The target is a tyrosine recombinase from Enterobacterales, possibly a single domain of it.

Target sequence: MPNRRYLTESEVHRLLVAAKQGRNPERDCCLIWMCYIHGCRVSEISHWRLSDVDFASECIYIHRLKNGFSTIHPLYPIEKEVLFSWIAKRSSYKNAESDWVFLSRNGNRISRQVMTPTY

Starting minibinder sequence: SEYFDFEEYLEELKESDNPVYRAIAEAFESEYELYSALLEENGDGDEEEFEEEFYEIFQENLEFFQDLMDAIEDE

Predicted starting complex, target first:
């Protein structure tokens, strides 16, 4: 009985291999790892802020968007590696002064509201 | 534009130059095949409840992958 929700382990592996061949390997690998480890949608992770990442304490403070309490999530070793790698590369993206962890090449928060539906 | 054709959508993803899109198409295709096989297995049982549960899970996963693709597209 499938009780699947989001990424399986095999899917993560395949997506990571594919992302390393893409245009934004550090960003996209980091994003995929965060979706997998936290069991979160992109829309949640796209609101992460640099000011909430604490490398010294090895944690991230996640604020709920509505009626929110902050929660503290420890960063596993792989999370630290991919976040550090992405943040180092992020300095070359447009609008790198932004506090959003994940940026598009155009300097916007990723997971932009993509569309008005086409009719 | 009025109709979402999942099979046509998969074919577009499989033809993409983006390797992440192709990997996602494989995930969708595998999930769709599993779902179809489970529906055929349960054809004589409590099919209506089974279909509703699997349809809900399938839709949530489809939306997840669509959101991931939008973020990775990097306009």
């Amino acid at each position: 009985m499938p009780n699947r929700r989001y990424l399986t382990e095999s899917e993560v592996h395949r997506l990571l291999v594919a992302a390393k061949q893409g245009r934004n390997p550090e960003r996209d690998c980091c994003l995929i790892w965060m979706c997998y480890i936290h069991g979160c949608r992109v829309s949640e992770i796209s609101h992460w802020r640099l000011s909430d990442v604490d490398f010294a304490s090895e944690c991230i403070y996640i604020h709920r968007l509505k009626n929110g309490f902050s929660t503290i999530h420890p960063l596993y070793p792989i999370e630290k590696e991919v976040l550090f790698s992405w943040i180092a590369k992020r300095s070359s993206y447009k609008n790198a002064e932004s506090d959003w962890v994940f940026l598009s090449r155009n300097g916007n928060r990723i997971s932009r509201q993509v569309m008005t539906p086409t009719y | 534009s009025e109709y979402f054709d999942f099979e046509e959508y998969l074919e577009e993803l499989k033809e993409s130059d983006n390797p992440v899109y192709r990997a996602i198409a494989e995930a969708f295709e595998s999930e769709y095949e599993l779902y179809s096989a489970l529906l055929e297995e349960n054809g004589d049982g409590d099919e209506e409840e089974f279909e509703e549960e699997f349809y809900e899970i399938f839709q949530e996963n489809l939306e997840f992958f669509q959101d991931l693709m939008d973020a990775i597209e990097d306009e």

Every structure and outcome here is computed, and no binding has been measured.

## Mutant 1: positions 38 and 74

Q: In short, what is the expected effect of the binder mutations Leu38→Gln and Asp74→Ala?

A: They are expected to diminish binding sharply, so the starting design remains the reference, meaning the best design so far. In it, Leu38 on helix 2 rests against the target's Pro2. Asp74, in the binder's tail, forms salt bridges with the target's Arg27 and Arg105 and a hydrogen bond with Asn24. Alanine can do neither, and glutamine makes a greasy contact polar. The mutant cannot be placed reliably on the target, and either loss could be responsible.

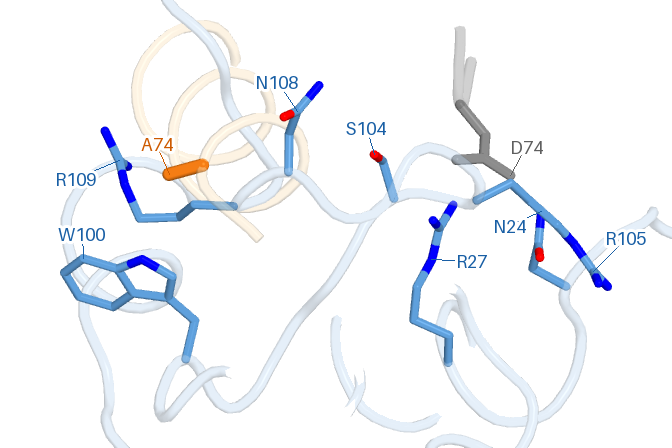
Asp74→Ala overlaid on the reference pose near the target's Asn24, Arg27 and Arg105, with the old side chain gray, the new one orange and target residues blue. Each close-up shows one of several predicted models, with close polar atoms joined by dashes; the description keeps to bonds found in a majority of the models.

## Mutant 2: position 31

Q: If we introduce Glu31→Arg, should we expect the binder to improve?

A: Yes, improvement is expected, and this becomes the reference. Glu31, on helix 2, pairs with the target's Arg4. Arginine trades that for a salt bridge to the target's Glu11 and a hydrogen bond to the backbone of Tyr6. Its long, positive side chain seems well suited to reaching both. Elsewhere, the binder's Ala23 picks up the target's Leu15, while the binder's Asn61 stops resting on Arg4.

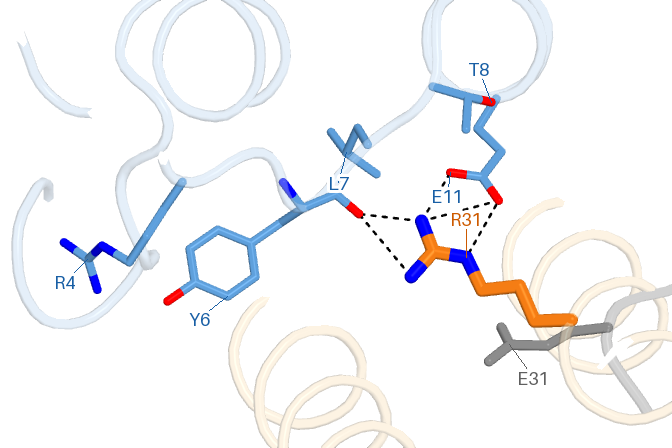
Glu31→Arg beside the target's Arg4, Tyr6 and Glu11.

## Mutant 3: positions 66 and 68

Q: Hypothetically, would Gln66→Ile with Leu68→His make the binder worse or better?

A: Much worse, by prediction, and the reference stands. Both sit on helix 3. Gln66 has no lasting contact with the target, whereas Leu68 nestles against the target's Leu31 and Val42. No dependable complex emerges. A polar histidine on that hydrophobic patch is the likelier cause, though it is not tested alone.

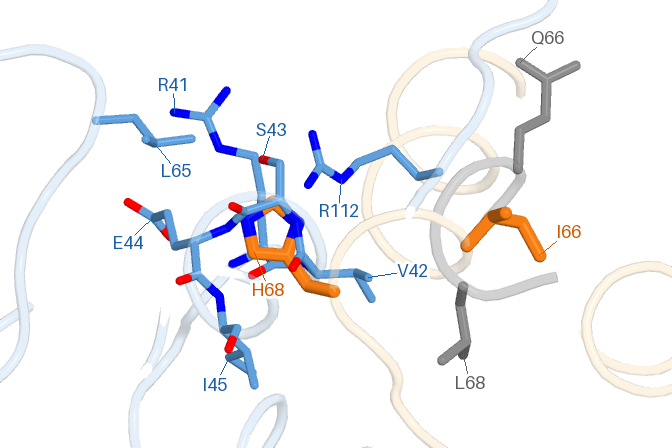
Leu68→His and Gln66→Ile overlaid on the reference pose near the target's Arg41, Val42 and Ser43.

## Mutant 4: positions 31 and 70

Q: How do Arg31→Glu and Asp70→Glu alter the way the binder recognises the target?

A: Predicted recognition worsens greatly, and neither mutation is kept. Restoring glutamate at 31 removes the bonds to the target's Tyr6 and Glu11 and leaves a negative charge close to Glu11. On helix 3, Glu70 keeps aspartate's contact with the target's Arg112 and adds Gln113. Repulsion at 31 is the natural suspect, in line with mutant 2.

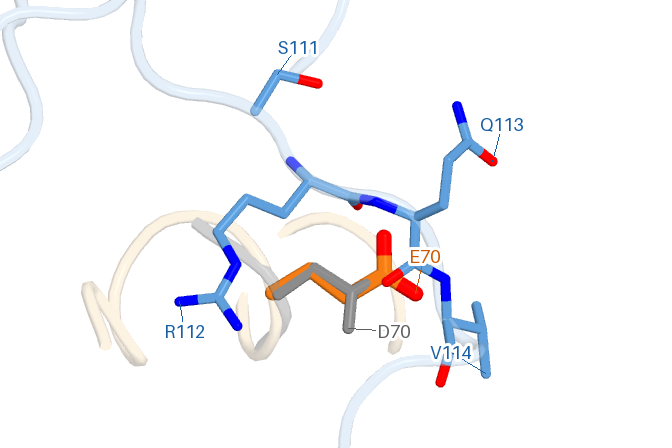
Asp70→Glu beside the target's Arg112 and Gln113.

## Mutant 5: positions 27, 70 and 74

Q: Can a mutant with Ala27→His, Asp70→Gln and Asp74→Tyr out-bind the reference?

A: No, it is predicted to fall short and is set aside. His27, on helix 2, still touches the target's Glu11, and Gln70 still touches Arg112. The bigger change is in the tail: Tyr74 gives up the salt bridge to the target's Arg27 and the hydrogen bond to the Arg105 backbone, lying against Ile110 and Ser111 instead. The binder's Glu75 gains backbone hydrogen bonds to the target's Ser104 and Asn108, but these apparently do not compensate.

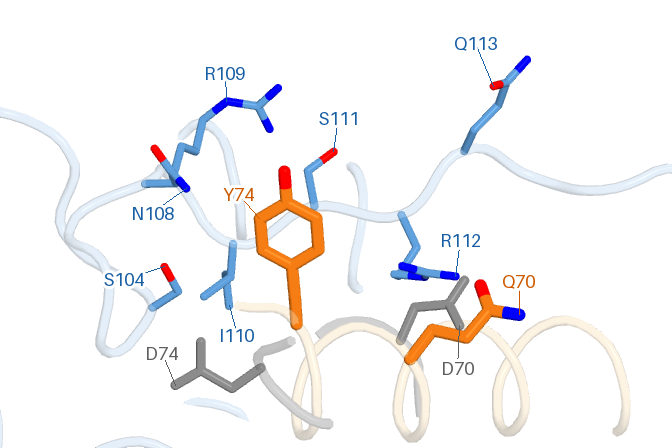
Asp74→Tyr and Asp70→Gln near the target's Ser104, Ile110, Ser111 and Arg112.

## Mutant 6: positions 23 and 65

Q: Which direction does affinity move with Ala23→Lys and Phe65→Thr?

A: Steeply downward in the prediction, so the reference is unchanged. Ala23 on helix 2 touches the target's Leu15, and Phe65 on helix 3 covers Leu7. One mutation brings a charge to a leucine, and the other swaps a broad ring for a small polar group. Either could explain why the mutant finds no convincing placement.

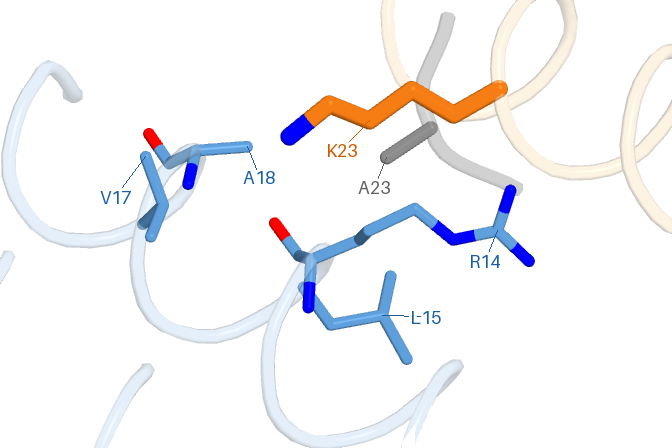
Ala23→Lys overlaid on the reference pose near the target's Arg14, Leu15 and Ala18.

## Mutant 7: positions 60 and 68

Q: Briefly, what should Glu60→Ala and Leu68→Arg do to binding?

A: They are expected to weaken it severely, and both are dropped. Glu60, on helix 3, leans on the target's Tyr6, which alanine may be too short to reach. Arginine at 68 would bring a bulky charge to the target's Leu31 and Val42. As in mutant 3, the modelled complex is unreliable, suggesting that 68 needs to stay hydrophobic.

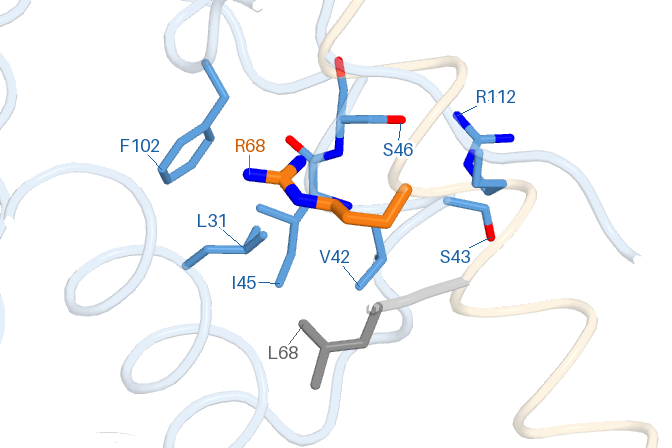
Leu68→Arg overlaid on the reference pose near the target's Leu31 and Val42.

## Mutant 8: positions 19 and 66

Q: Should we expect an improvement from Pro19→Trp and Gln66→Met?

A: No, expect a large decline, leaving the reference in place. Pro19, early in helix 2, sits against the target's Ala18 and Gln21, while Gln66 makes no regular contact. The mutant's placement is too uncertain to read. Tryptophan may be too big here, or proline may help shape the helix. Gln66 also changes in mutant 3, so it cannot be cleared.

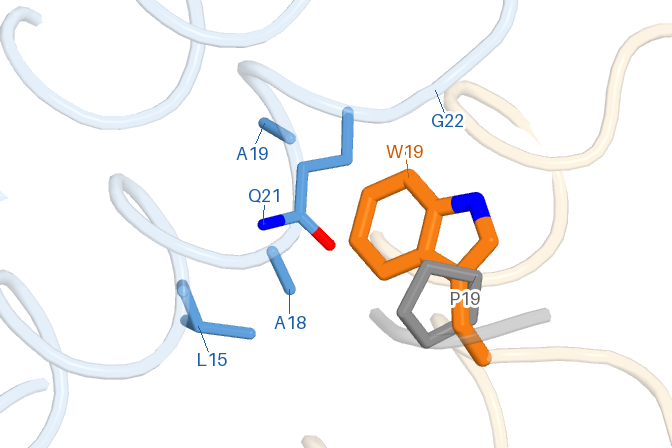
Pro19→Trp beside the target's Ala18 and Gln21.

## Mutant 9: positions 20, 27 and 67

Q: Would Val20→Phe, Ala27→Val and Asp67→Glu leave the binder worse or better?

A: Better, according to the prediction, and all three enter the reference. On helix 2, Phe20 keeps valine's contacts with the target's Ala18 and Ala19 and extends to Leu15 and Ile32. Val27 stays against the target's Glu11.

On helix 3, Asp67 rests on the target's Arg112. Glutamate, one carbon longer, instead forms a salt bridge with Arg41 and hydrogen bonds to the Val42 and Ser43 backbone and the Ser43 side chain. Exposed backbone NH groups make good partners for a carboxylate. Both Phe20 and Glu67 look helpful, but their shares cannot be separated.

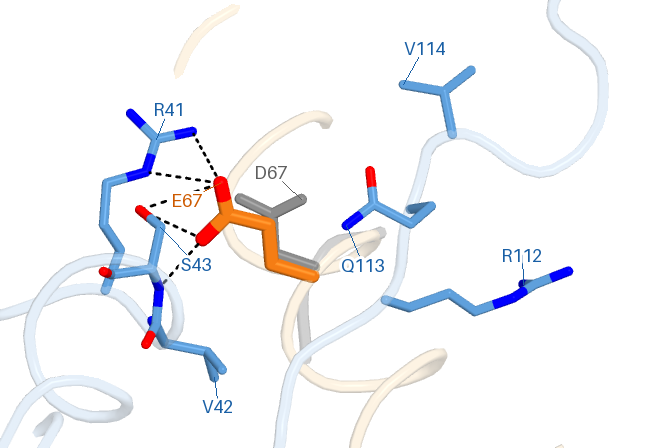
Asp67→Glu beside the target's Arg41, Val42, Ser43 and Arg112.

## Mutant 10: positions 20 and 64

Q: What do Phe20→Tyr and Phe64→Ala do to recognition of the target?

A: Modelled recognition worsens, and the reference holds. Tyr20 gains a hydrogen bond to the target's Asp28 but loses Leu15 and Ile32, perhaps because its hydroxyl draws the ring off the hydrophobic surface. On helix 3, Ala64 retains the target's Tyr6 and Arg41 but no longer reaches Leu7 or Cys35. The salt bridge from the binder's Glu63 to Arg41 also disappears. This pair alone cannot tell us which mutation costs more.

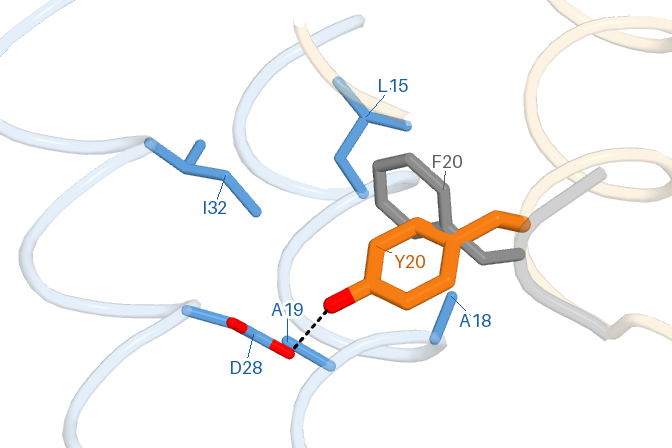
Phe20→Tyr among the target's Leu15, Ala18, Ala19, Asp28 and Ile32.

## Mutant 11: positions 31 and 72

Q: Can Arg31→Ser with Ile72→Asn beat the reference?

A: No, the pair falls far short in the prediction and is discarded. Serine lacks the charge and reach that Arg31 uses to engage the target's Glu11 and Tyr6. Near the end of helix 3, asparagine replaces an isoleucine that lies against the target's Asp28 and Ile32. With a charged contact and a hydrophobic one both at stake, no trustworthy complex appears.

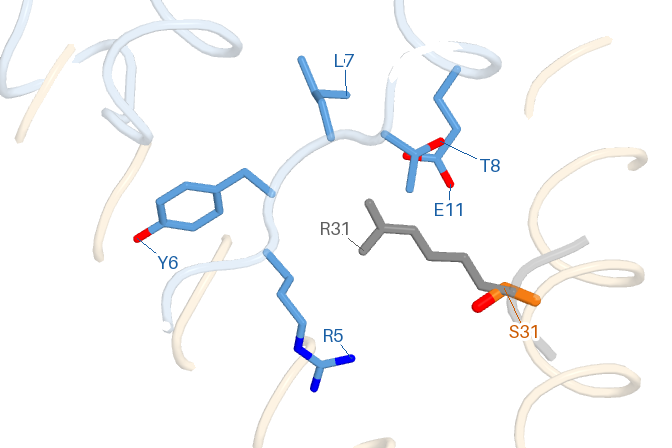
Arg31→Ser overlaid on the reference pose near the target's Tyr6 and Glu11.

## Mutant 12: positions 19, 23 and 60

Q: Which way do Pro19→Asp, Ala23→Leu and Glu60→Ile push affinity?

A: Predicted affinity moves downward, so none is carried forward. All three positions now only graze the target. Asp19 loses its light touch on the target's Ala18 and Gln21, and Ile60 merely brushes Tyr6, as glutamate does. Leu23 settles against the target's Arg14 and Leu15, but the binder's Ile24 loses Leu15. The new leucine may simply displace its neighbour, though the contacts give no clear cause.

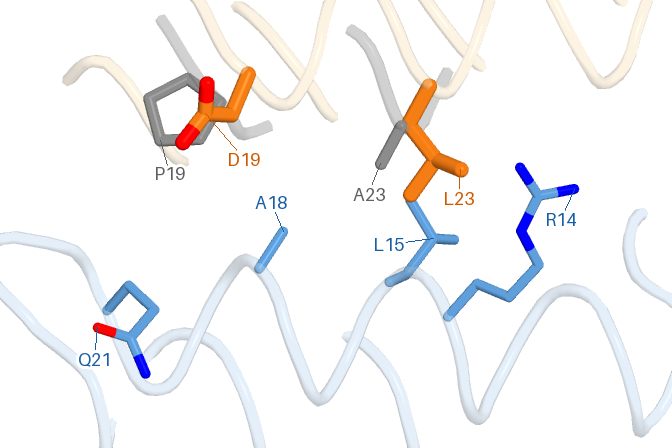
Ala23→Leu and Pro19→Asp near the target's Arg14, Leu15, Ala18 and Gln21.

## Mutant 13: positions 27, 67 and 71

Q: In a sentence, what is expected of Val27→Ile, Glu67→Leu and Ala71→Asp?

A: Binding is expected to drop sharply, and the reference stays. Isoleucine adds a little bulk beside the target's Glu11. Leucine cannot reproduce Glu67's polar bonds to the target's Arg41, Val42 and Ser43. Aspartate adds charge at 71, on helix 3, where alanine tucks against the target's Ile110 and bonds through its backbone to Arg27. The mutant has no credible placement, and the last two mutations seem the likelier reasons.

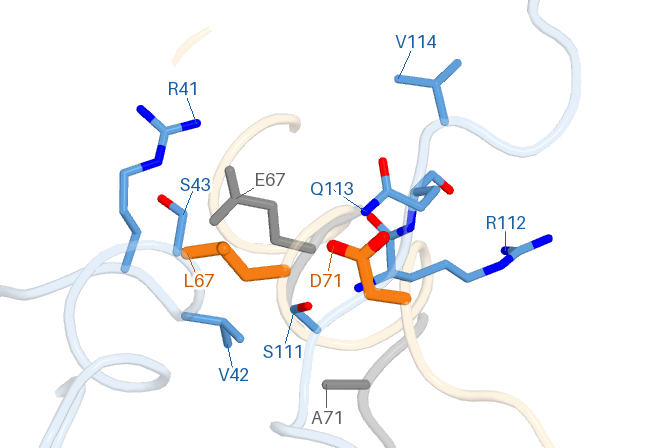
Glu67→Leu and Ala71→Asp overlaid on the reference pose near the target's Arg41, Val42, Ser43 and Arg112.

## Mutant 14: position 72

Q: If we introduce Ile72→Phe, should the binder improve?

A: No, expect a decline, so Ile72 stays. The ring keeps the target's Asp28 and Ile32 and adds Leu31. However, the binder's Phe20 loses the target's Ala19 and Ile32, and its Ile24 loses Leu15. Positions 20 and 72 share Ile32, so a second ring probably crowds the first. A local gain can cost contacts on another helix.

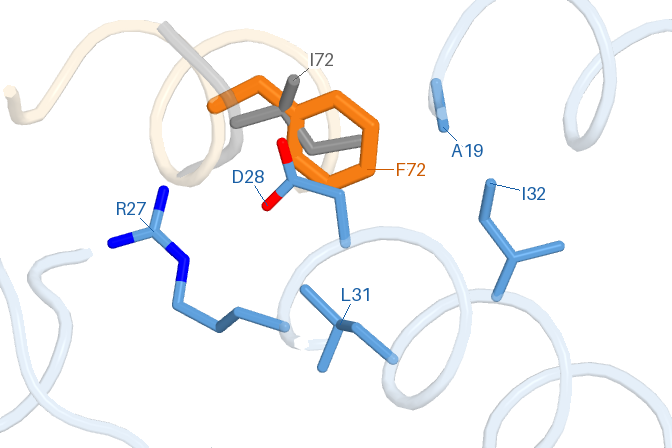
Ile72→Phe beside the target's Asp28, Leu31 and Ile32.

## Mutant 15: positions 30 and 64

Q: Suppose we make Ser30→Gln and Phe64→Ala: is the binder worse or better?

A: Better, as modelled, and this becomes the reference. On helix 2, Gln30 only skims the target's Arg14, just as serine does. Ala64 again keeps the target's Tyr6 and Arg41 while giving up Leu7 and Cys35. These contacts do not explain the gain. They do show that the design can manage without a ring at 64, which shifts suspicion in mutant 10 toward Tyr20 or its pairing with Ala64.

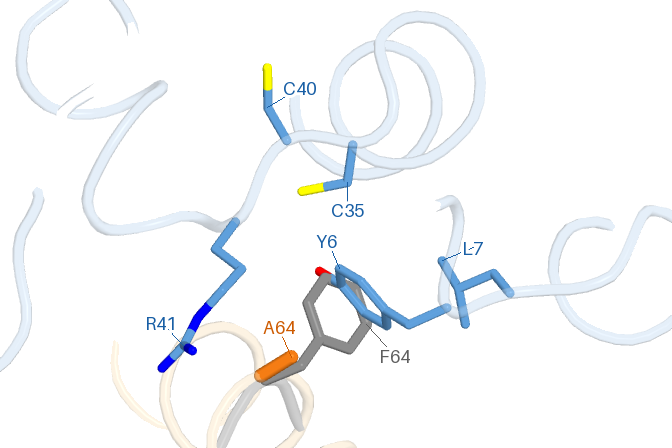
Phe64→Ala near the target's Tyr6, Leu7, Cys35 and Arg41.

## Mutant 16: positions 61, 72 and 75

Q: How is recognition altered by Asn61→Leu, Ile72→Phe and Glu75→Asn?

A: It is predicted to worsen markedly, and the reference is retained. On helix 3, Leu61 trades a faint contact with the target's Tyr6 for one with Leu7. At the binder's tip, where glutamate hardly reaches the target's Gln113, Asn75 makes hydrogen bonds with Arg27, Arg105 and Ser111. Phe72 again adds the target's Leu31, and the binder's Ile24 again loses Leu15. The binder's Ala64 also leaves Tyr6 and Arg41. New bonds in the tail seem a poor exchange for packing along the helices.

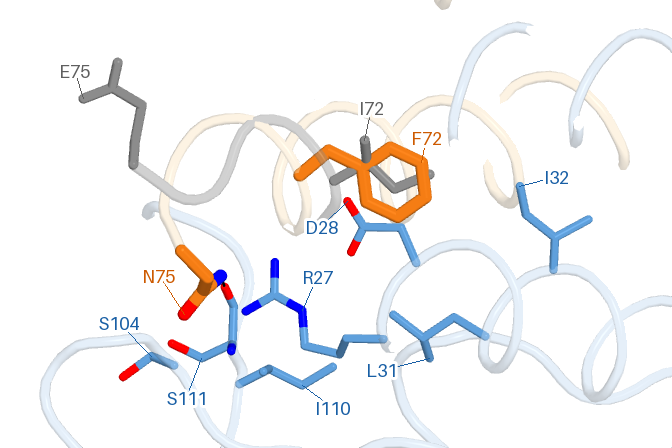
Ile72→Phe and Glu75→Asn near the target's Arg27, Leu31, Ile32, Ser104 and Ser111.

## Mutant 17: positions 61, 71 and 72

Q: Could Asn61→Leu, Ala71→Phe and Ile72→Phe out-bind the reference?

A: No, predicted binding falls well short, and all three are dropped. Asn61 scarcely touches the target's Tyr6, but Ala71 fits against Ile110, and Ile72 against Asp28 and Ile32. The mutant cannot be positioned with any certainty. Adjacent rings plausibly overfill this end of the interface, especially as Phe72 is already unfavourable alone.

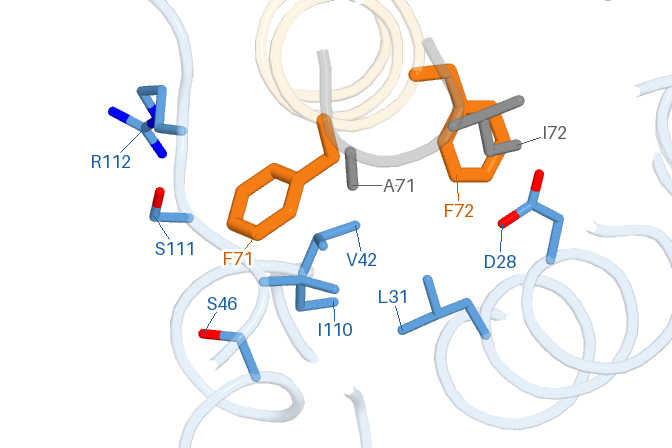
Ala71→Phe and Ile72→Phe near the target's Asp28, Leu31, Val42 and Ile110.

## Mutant 18: position 71

Q: Where does affinity go with Ala71→Phe alone?

A: Downward, in the prediction, so Ala71 stays. The ring spreads across the target's Val42, Ser43, Ser46 and Ile110 through Arg112, and the binder shifts. Position 71 loses its backbone bond to the target's Arg27, which the binder's Ile72 takes over. Glu63 loses the target's Arg41, Glu67 loses the Ser43 backbone, and Phe20 loses Ala18. A small side chain at 71 apparently lets the helix sit where its other contacts line up.

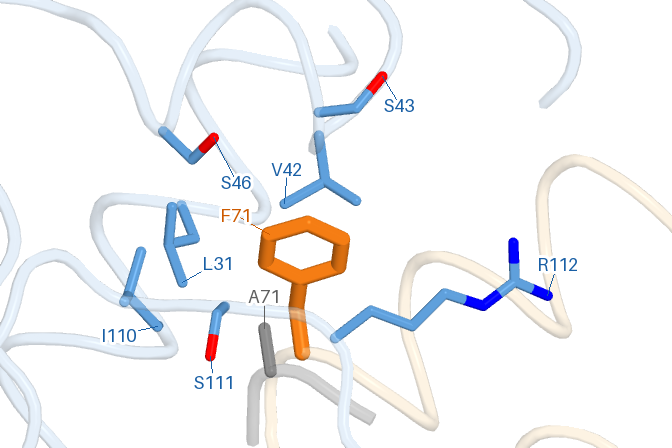
Ala71→Phe among the target's Val42, Ser43, Ser46, Ile110 and Arg112.

## Mutant 19: positions 63 and 74

Q: Put simply, what is the expected effect of Glu63→Tyr and Asp74→Tyr?

A: Binding is expected to diminish greatly, and neither is kept. Glu63, on helix 3, forms a salt bridge with the target's Arg41, and Asp74 forms one with Arg27. The neutral tyrosines only brush the target's Arg41 and Ser104, respectively, and the binder's Ala71 loses its backbone bond to Arg27. These arginines seem to prefer acidic partners to aromatic ones.

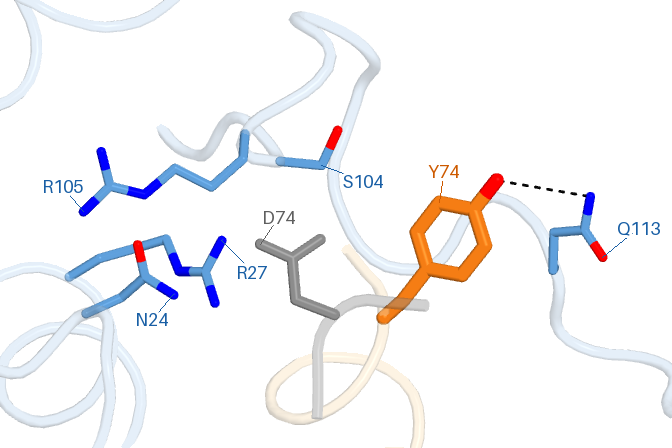
Asp74→Tyr near the target's Arg27, Ser104 and Arg105.

## What this target wants

The best design overall is mutant 15, which carries Val20→Phe, Ala27→Val, Ser30→Gln, Glu31→Arg, Phe64→Ala and Asp67→Glu. It is predicted to bind far better than the starting design, with a confidently modelled interface.

Final sequence: SEYFDFEEYLEELKESDNPFYRAIAEVFEQRYELYSALLEENGDGDEEEFEEEFYEIFQENLEAFQELMDAIEDE

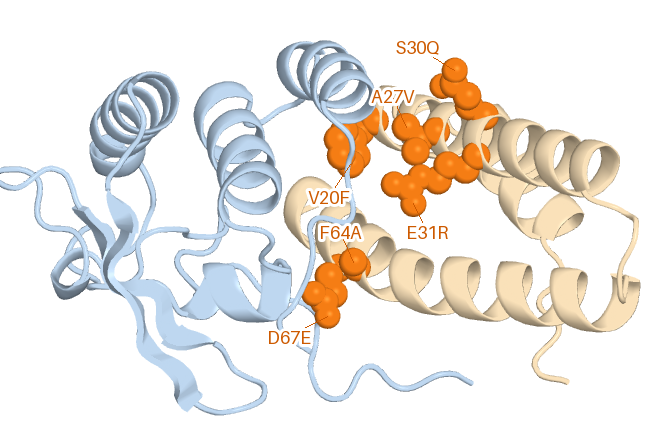
The final complex, with the target pale blue, the binder pale orange and side chains that differ from the start as orange spheres.

The predictions favor charges matched to the target's own. Arginine at binder position 31, facing the target's Glu11 and the Tyr6 backbone, is the only gain traced to a single mutation. The target's arginines call for acids: Glu26 for Arg14, Glu63 and Glu67 for Arg41, Asp70 for Arg112 and Asp74 for Arg27. Glu67 also reaches the backbone of the target's Val42 and Ser43.

They also favor hydrophobic side chains of the right size. The binder's Phe20 and Ile24 cover the patch around the target's Leu15, Phe65 covers Tyr6 and Leu7, and Leu68 and Ile72 cover the surface around Leu31, Ile32 and Val42. Alanine suits 71 and is enough at 64, at least alongside Gln30.

The predictions argue against phenylalanine at 71 or 72, where extra contacts come at the expense of others. On the weaker evidence of combined mutations, they also discourage polar or charged residues at 65, 68 and 72, tyrosine at 20, and removing the charges at 31, 63, 67 and 74.